Reading substitutions at a nanobody interface on archaeal ribonuclease P protein component 2

The target is Ribonuclease P protein component 2 from Archaea, part of the enzyme that trims the leader from precursor tRNA. The site is awkward because it mixes chemistries at close quarters. One helix offers an acid, Glu37, beside greasy Phe41 and Phe42, with Gly40 and Gly43 leaving little side chain to hold. A second helix brings Lys73 and Lys75 along with Ala76, Thr79 and Leu80, and loops add Lys69, Asn82 and Asn85. A binder has to cover the oily parts without stranding charge, its own or the target's. The binder here is a nanobody, and both the structures and the outcomes below are computed, with binding effects predicted from modelled interfaces rather than measured.

Target sequence: MKNLLPSLRESNRYVAFELISNNKIDSKEVEKGLEKEILGFFGALELAKSSFKLINFKKDKGIIKVNRKYLSKLKAALTLTNNINNKKIMIKSLATSGILKKAKSRL

Starting nanobody: QVQLVESGGGLVQAGGSLRLSCAASGFTISNSDMHWYRQAPGKEREWVAAISSSGDRIHYADSVKGRFTISRDNAKNTVYLQMNSLKPEDTAVYYCNVLERVGYRVVAEYWGQGTQVTVSA

A model of the two together, with the target as the first chain:
Amino acid sequence: MKNLLPSLRESNRYVAFELISNNKIDSKEVEKGLEKEILGFFGALELAKSSFKLINFKKDKGIIKVNRKYLSKLKAALTLTNNINNKKIMIKSLATSGILKKAKSRL
Amino acid sequence: QVQLVESGGGLVQAGGSLRLSCAASGFTISNSDMHWYRQAPGKEREWVAAISSSGDRIHYADSVKGRFTISRDNAKNTVYLQMNSLKPEDTAVYYCNVLERVGYRVVAEYWGQGTQVTVSA
Repeated sequence: MKNLLPSLRESNRYVAFELISNNKIDSKEVEKGLEKEILGFFGALELAKSSFKLINFKKDKGIIKVNRKYLSKLKAALTLTNNINNKKIMIKSLATSGILKKAKSRL
Repeated sequence: QVQLVESGGGLVQAGGSLRLSCAASGFTISNSDMHWYRQAPGKEREWVAAISSSGDRIHYADSVKGRFTISRDNAKNTVYLQMNSLKPEDTAVYYCNVLERVGYRVVAEYWGQGTQVTVSA
């Protein structure tokens, strides 16, 4: 059984966020639209390398997990996403943490 | 055939400025987000900045925020990176990049050849 060296271990970051819109948008539509926009920003290969995962998306708030090397690119994807299904939105970053529980506390 | 051609790199002293350009041909950038990346010797390529298709949304890597400004001129099919207050750690080959999408699907990824930026102490 091989153990990875500490310097090779994946280091995760958790971004708590809120989606803000003046228009009502269905929660399933928002979740699918957001994942679609992030995939389009990263491309499939880079997204796979990022260990991206959308966690706990409810009531227009959620948490995204990525490894730390992709944190800046993830924040760019959130900043540049300004519509879902032609409805204007804004994604507000609430907190970033290396610990999931800490990011969840900021929802 | 799609080409992205970076220019404007060179040798500059720390504290100096350079303006990079990325001219696209065979591809119209007006509907695409545009990106800058850089790769320092012996390092992985790192993302630097992005600008939305309309130019109204912009984001920078923390290491360059406040010193670099990305902009675009869709009429000239060109994206720019204004680099001010340059530091030796900014030494890298700089690349522009675009992902071509049809709907949500990425159908192609284009990179320029890169332009060398060298910042001397």

Numbering simply counts along each chain, so it won't match the usual antibody schemes. The starting nanobody is the first reference, and each variant is compared with the reference of the moment.

Against the target, the arginine 57 to serine variant was predicted to perform far worse than the reference, which stayed as it was. Arg57 sits in CDR2, where it packed against the target's Leu80 and Asn82. The model could not place Ser57 with confidence, so there are no new contacts to read. Serine is much shorter and uncharged, and probably can't cover the same ground.

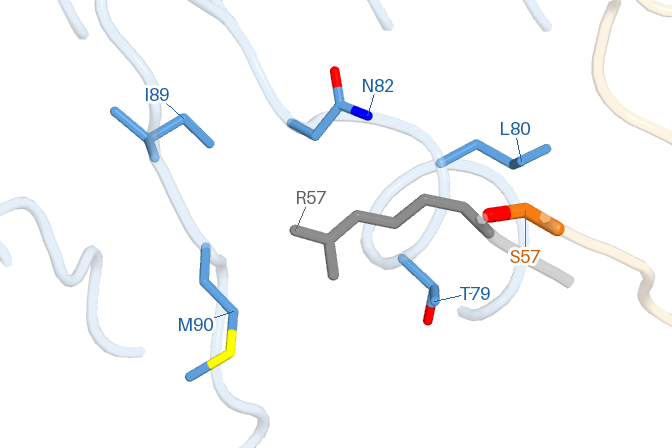
Close-up of arginine 57 to serine, with the old side chain in gray, the new one in orange and target residues including Thr79, Leu80 and Asn82 in blue. Dashes in these pictures mark polar contacts in a single prediction; the discussion ignores those that don't recur across predictions.

Next came aspartate 56 to serine together with tyrosine 104 to phenylalanine. Predicted binding by this variant trailed that of the reference, which was kept. Residue 56, in CDR2, had no steady contact with the target before or after. In CDR3, Tyr104 had packed on the target's Lys36, and Phe104 packed on both Lys36 and Glu37. However, the binder's Arg101 lost its salt bridge with Glu37. That loss may explain the drop, but the pair can't be split.

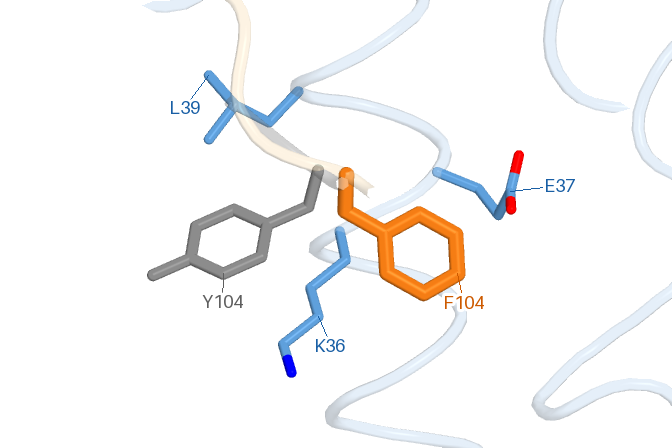
Close-up of tyrosine 104 to phenylalanine, with the target's Lys36, Glu37 and Leu39 drawn.

With arginine 57 to asparagine, the overall complex was modelled as far more loosely bound, and the reference did not change. The contacts at stake were again those of Arg57 with the target's Leu80 and Asn82, and again the replacement had no reliable placement. Asparagine is polar but short and neutral, so polarity alone does not seem to be enough here.

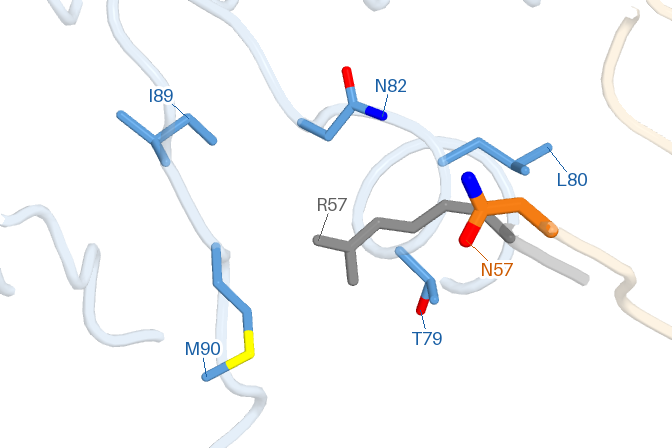
Close-up of arginine 57 to asparagine, with target residues including Thr79, Leu80 and Asn82 drawn.

Against the target, the variant combining arginine 57 to lysine and tyrosine 104 to glutamine was predicted to perform about on par with the reference, so it was not carried forward. Lys57 kept the packing on the target's Leu80 but not on Asn82. Gln104 still packed on Lys36 and gained a hydrogen bond to Glu37. Elsewhere, the binder's Leu99 picked up Gly43, while His59 lost its packing and hydrogen bond with Thr79. Gains and losses may have roughly cancelled. Lysine at least keeps arginine's length and positive charge.

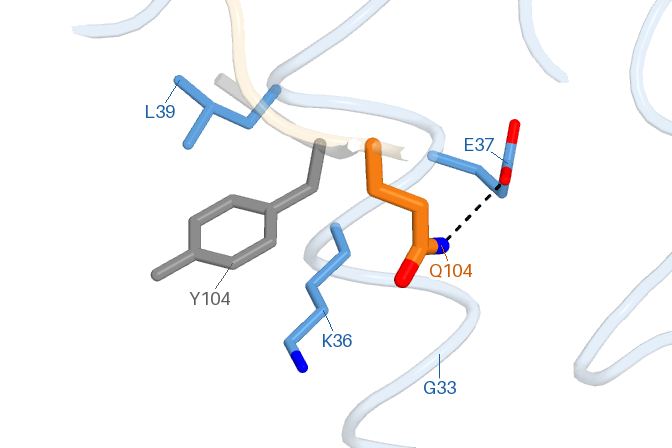
Close-up of tyrosine 104 to glutamine, with target residues including Lys36, Glu37 and Leu39 drawn.

Predicted binding by the leucine 99 to glutamate variant trailed that of the reference by a wide margin, and the reference stood. Leu99 is in CDR3 and packed on the target's Phe42. Glu99 had no dependable position in the model. The likely reason is that a charged side chain is a poor replacement for an oily one beside a phenylalanine.

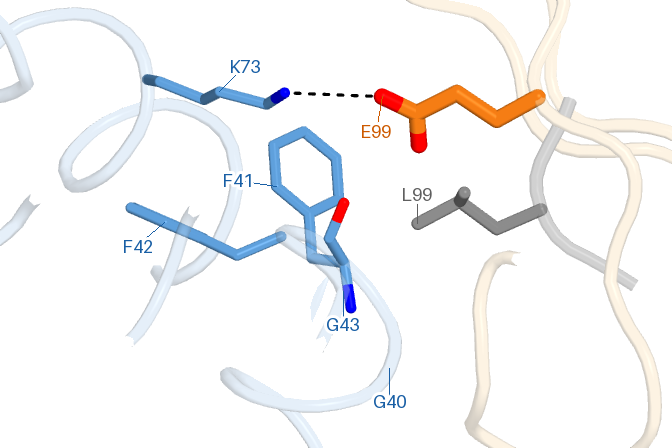
Close-up of leucine 99 to glutamate, with target residues including Gly40, Phe41, Phe42 and Gly43 drawn.

With histidine 35 to valine, the overall complex was modelled as much more loosely bound, leaving the reference in place. His35, in CDR1, packed on the target's Phe41. Val35 could not be confidently placed there. Valine is smaller and has no aromatic ring, so it probably makes a weaker partner for Phe41.

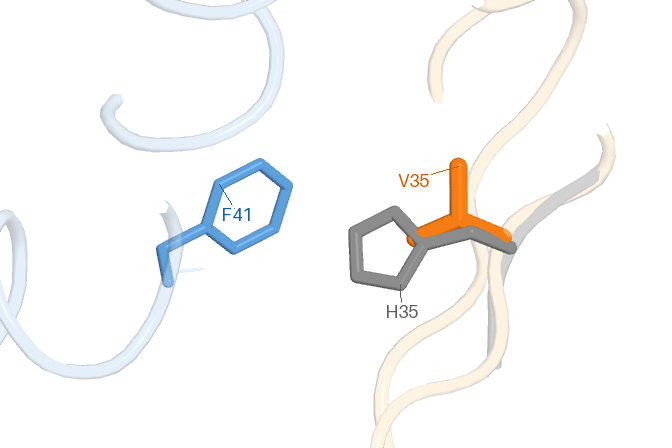
Close-up of histidine 35 to valine, the variant laid onto the earlier design's pose, with the target's Phe41 drawn.

Against the target, the histidine 59 to leucine variant was predicted to perform far worse than the reference, which remained. His59, in CDR2, packed on the target's Lys75, Ala76 and Thr79 and made a hydrogen bond to Thr79. The model offered no trustworthy arrangement for Leu59. Leucine is of similar bulk but can't hydrogen bond through its side chain, which suggests that this mixed surface needs some polarity.

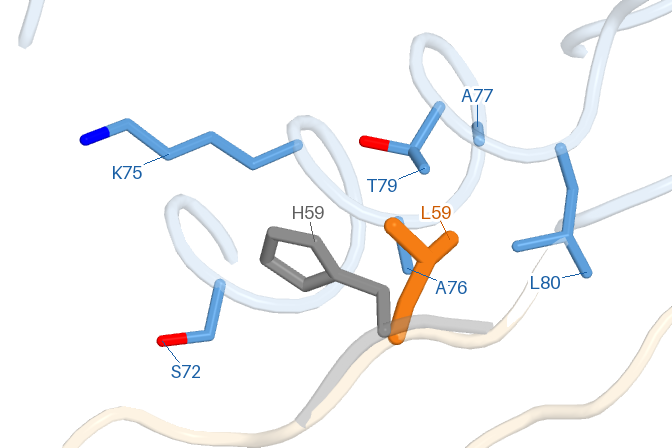
Close-up of histidine 59 to leucine, the variant laid onto the earlier design's pose, with target residues including Lys75, Ala76, Thr79 and Leu80 drawn.

Arginine 57 to isoleucine was then paired with valine 106 to isoleucine. Predicted binding by this variant fell far short of the reference, which was retained. Arg57 had packed on the target's Leu80 and Asn82, and Val106, in CDR3, on Gly40. Neither new side chain was placed with confidence. Isoleucine 57 gives up arginine's charge and reach, a plausible cause, but the larger residue at 106 could have contributed too.

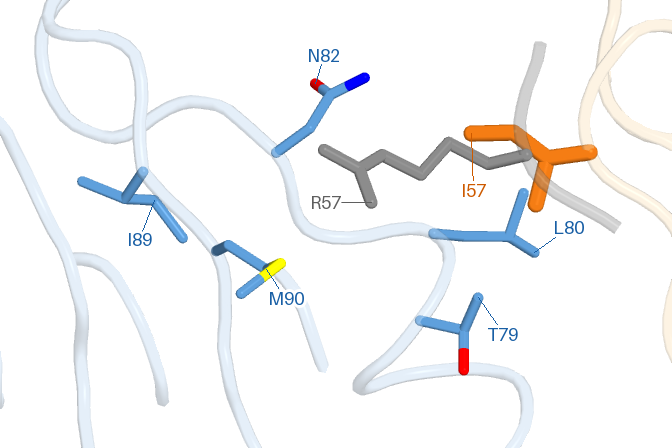
Close-up of arginine 57 to isoleucine, with target residues including Thr79, Leu80 and Asn82 drawn.

With arginine 101 to valine and valine 106 to leucine, the overall complex was modelled as far more loosely bound, and the reference held. Arg101, in CDR3, made a salt bridge with the target's Glu37 and packed on Gly40, which Val106 also touched. Neither replacement settled into a reliable position. Valine can't pair with an acid, so the lost salt bridge is a reasonable suspect, though the change at 106 is tangled up with it.

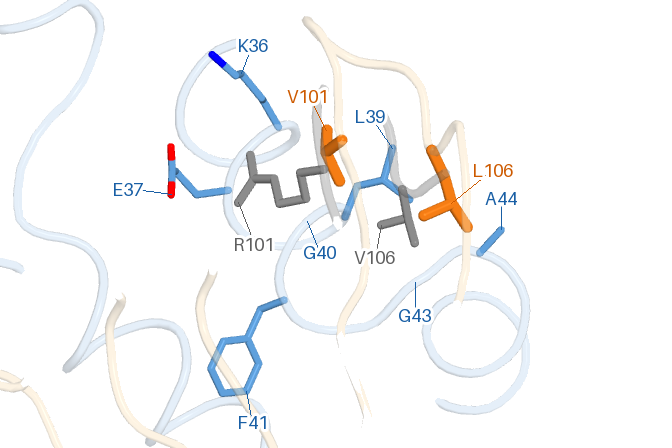
Close-up of arginine 101 to valine and valine 106 to leucine, with target residues including Glu37, Leu39, Gly40 and Phe41 drawn.

Against the target, the isoleucine 58 to proline variant was predicted to perform worse than the reference, which stayed put. Ile58, in CDR2, made only glancing contact with the target's Thr79 and Leu80. Pro58 made no steady contact at all, and the neighbouring His59 lost its packing on Lys75. Proline restricts the backbone, so it may have disturbed the loop around it.

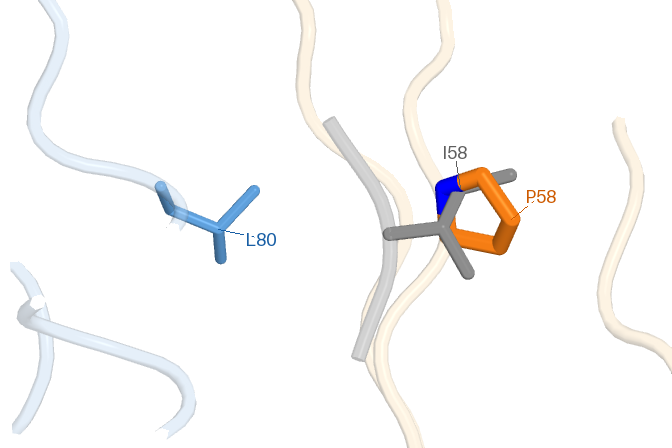
Close-up of isoleucine 58 to proline, with the target's Leu80 drawn.

Predicted binding by the isoleucine 58 to glutamate variant surpassed that of the reference, so glutamate 58 was carried forward in the new reference. The contacts don't explain why. Glu58 grazed Thr79 and Leu80 just as Ile58 had, and the binder's His59 actually lost both its packing and its hydrogen bond with Thr79. One possibility is that a polar residue suits this edge position better than an oily one.

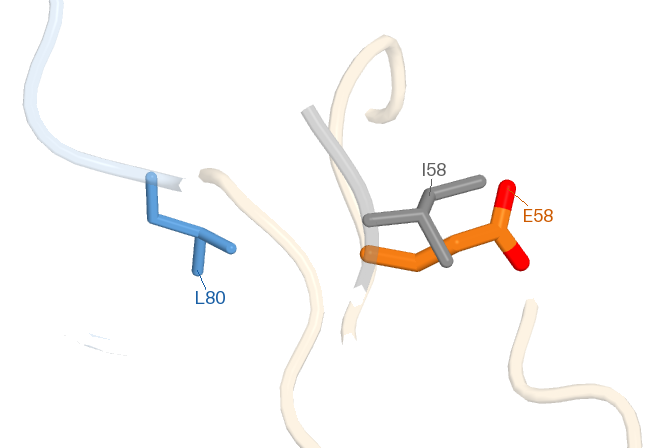
Close-up of isoleucine 58 to glutamate, with the target's Leu80 drawn.

With leucine 99 to valine, the overall complex was modelled as more tightly bound, and valine 99 joined the reference. Leu99 had been making light contact with the target from Gly40 to Gly43, whereas Val99 packed firmly on those two glycines. Around it, the binder's His35 gained a hydrogen bond to the backbone of Phe41, Glu109 packed on Gly43, and Val106 moved its packing from Gly40 to Leu39. Tyr104 lost its packing on Glu37. A smaller nonpolar side chain probably fits better against the glycines.

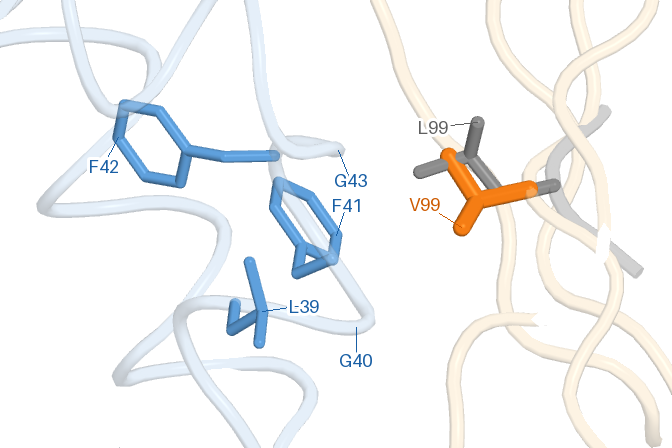
Close-up of leucine 99 to valine, with the target's Leu39, Gly40, Phe41, Phe42 and Gly43 drawn.

Against the target, the valine 106 to asparagine variant was predicted to perform worse than the reference, which was kept. Val106 now packed on the target's Leu39, and Asn106 held no steady contact. The binder's Asp33 gained packing on Phe41, evidently without making up the difference. A polar amide is a poor match for a leucine, which is the likely reason.

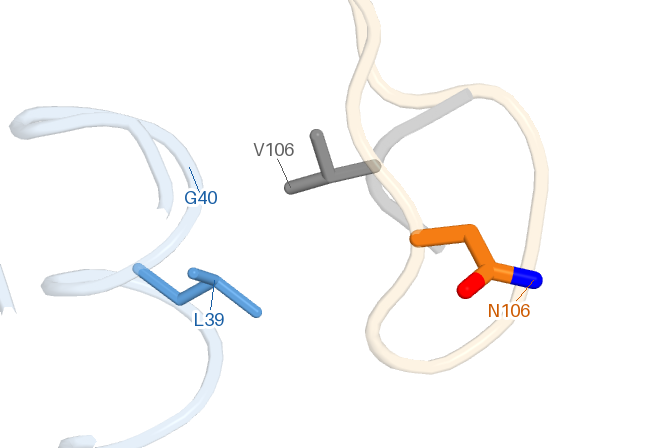
Close-up of valine 106 to asparagine, with the target's Leu39 and Gly40 drawn.

Predicted binding by the valine 99 to glutamine variant trailed that of the reference badly, and the reference did not move. Val99 had packed on the target's Gly40 and Gly43, while Gln99 found no confident placement. Glutamine is neutral, so charge can't be the whole problem at 99. Polarity and extra length both look unwelcome.

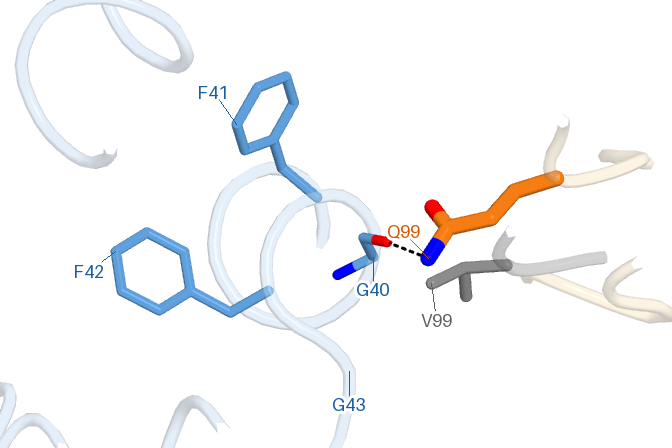
Close-up of valine 99 to glutamine, with the target's Gly40, Phe41, Phe42 and Gly43 drawn.

With histidine 35 to leucine, the overall complex was modelled as far more loosely bound, so histidine stayed in the reference. By this point His35 both packed on the target's Phe41 and hydrogen bonded to its backbone. The model had no confident position for Leu35. Leucine is bulkier than valine, yet it too lacks a ring and a hydrogen-bonding group, so adding oily bulk does not seem to replace histidine.

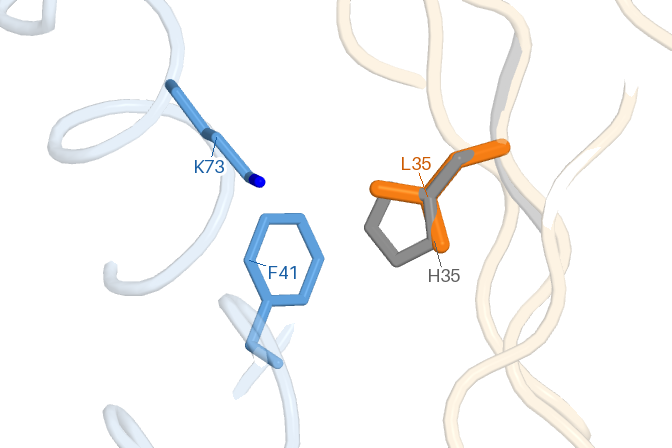
Close-up of histidine 35 to leucine, the variant laid onto the earlier design's pose, with the target's Phe41 and Lys73 drawn.

Against the target, the arginine 57 to phenylalanine variant was predicted to perform worse than the reference, which remained in place. Arg57 packed on the target's Leu80, and so did Phe57. The losses were next door, where the binder's Ser52 came off Leu80 and His59 came off Lys75. The bulky, rigid ring may have crowded its neighbours.

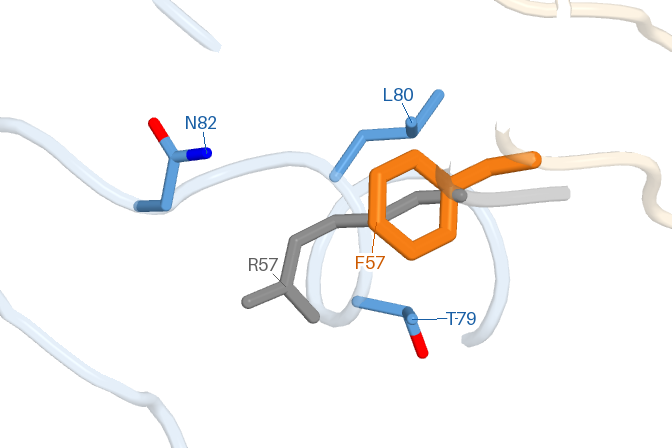
Close-up of arginine 57 to phenylalanine, with the target's Thr79, Leu80 and Asn82 drawn.

Aspartate 33 to asparagine was combined with glutamate 58 to threonine. Predicted binding by this variant surpassed that of the reference, and both substitutions were carried forward. Residue 33, in CDR1, touched the target's Phe41 and Leu80 only lightly before and after. Thr58 grazed Thr79 as well as Leu80, where Glu58 had reached only Leu80. Such small shifts don't account for the gain, and the two substitutions can't be credited separately. Both remove a negative charge, which may or may not matter.

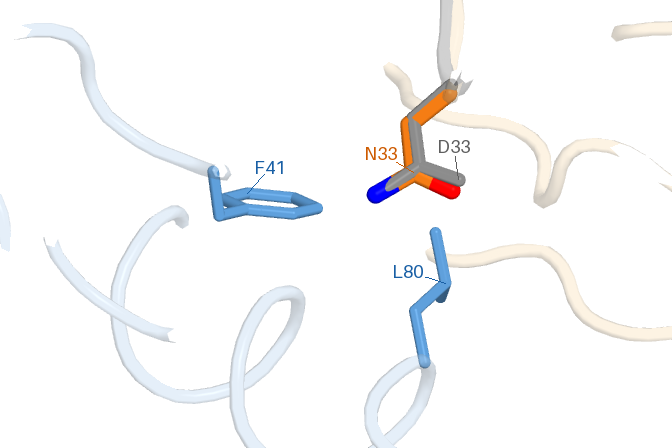
Close-up of aspartate 33 to asparagine, with the target's Phe41 and Leu80 drawn.

That last variant is the best overall, predicted to bind far better than the starting nanobody. It differs from the start by asparagine 33, threonine 58 and valine 99.

Final nanobody: QVQLVESGGGLVQAGGSLRLSCAASGFTISNSNMHWYRQAPGKEREWVAAISSSGDRTHYADSVKGRFTISRDNAKNTVYLQMNSLKPEDTAVYYCNVVERVGYRVVAEYWGQGTQVTVSA

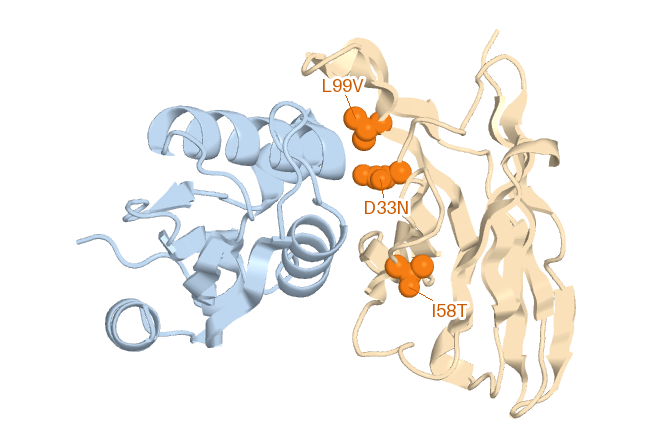
The whole final complex, with the target in pale blue, the binder in pale orange and the side chains that differ from the start shown as orange spheres.

So what does this target want from a binder? The predictions favor a small nonpolar residue at 99, against Gly40 and Gly43: valine beat leucine, and glutamate and glutamine both fared far worse. They favor histidine at 35, facing Phe41, over valine or leucine, and histidine at 59, near Lys75 and Ala76, over leucine.

At 57, keep a long, positively charged side chain alongside Leu80. Serine and asparagine did far worse and phenylalanine did worse. Isoleucine also failed, though in a pair, and lysine was tolerated only alongside a second change. At 106, valine is the safe choice next to Leu39. Asparagine alone was worse, while isoleucine and leucine were tried only in poor combinations.

Arg101 is worth keeping for its salt bridge with Glu37, though its one test was also a paired one. At 104, a residue that can hydrogen bond looks sensible. In the final model Tyr104 does so with Asn85, but neither replacement was tested alone. Position 58 sits at the edge and seems to accept polar residues, glutamate clearly and threonine in combination, but not proline. Tyr37, Glu44 and Trp47 also contact the second helix and Lys69 in the final model, but they were never varied, so their importance is still an open question.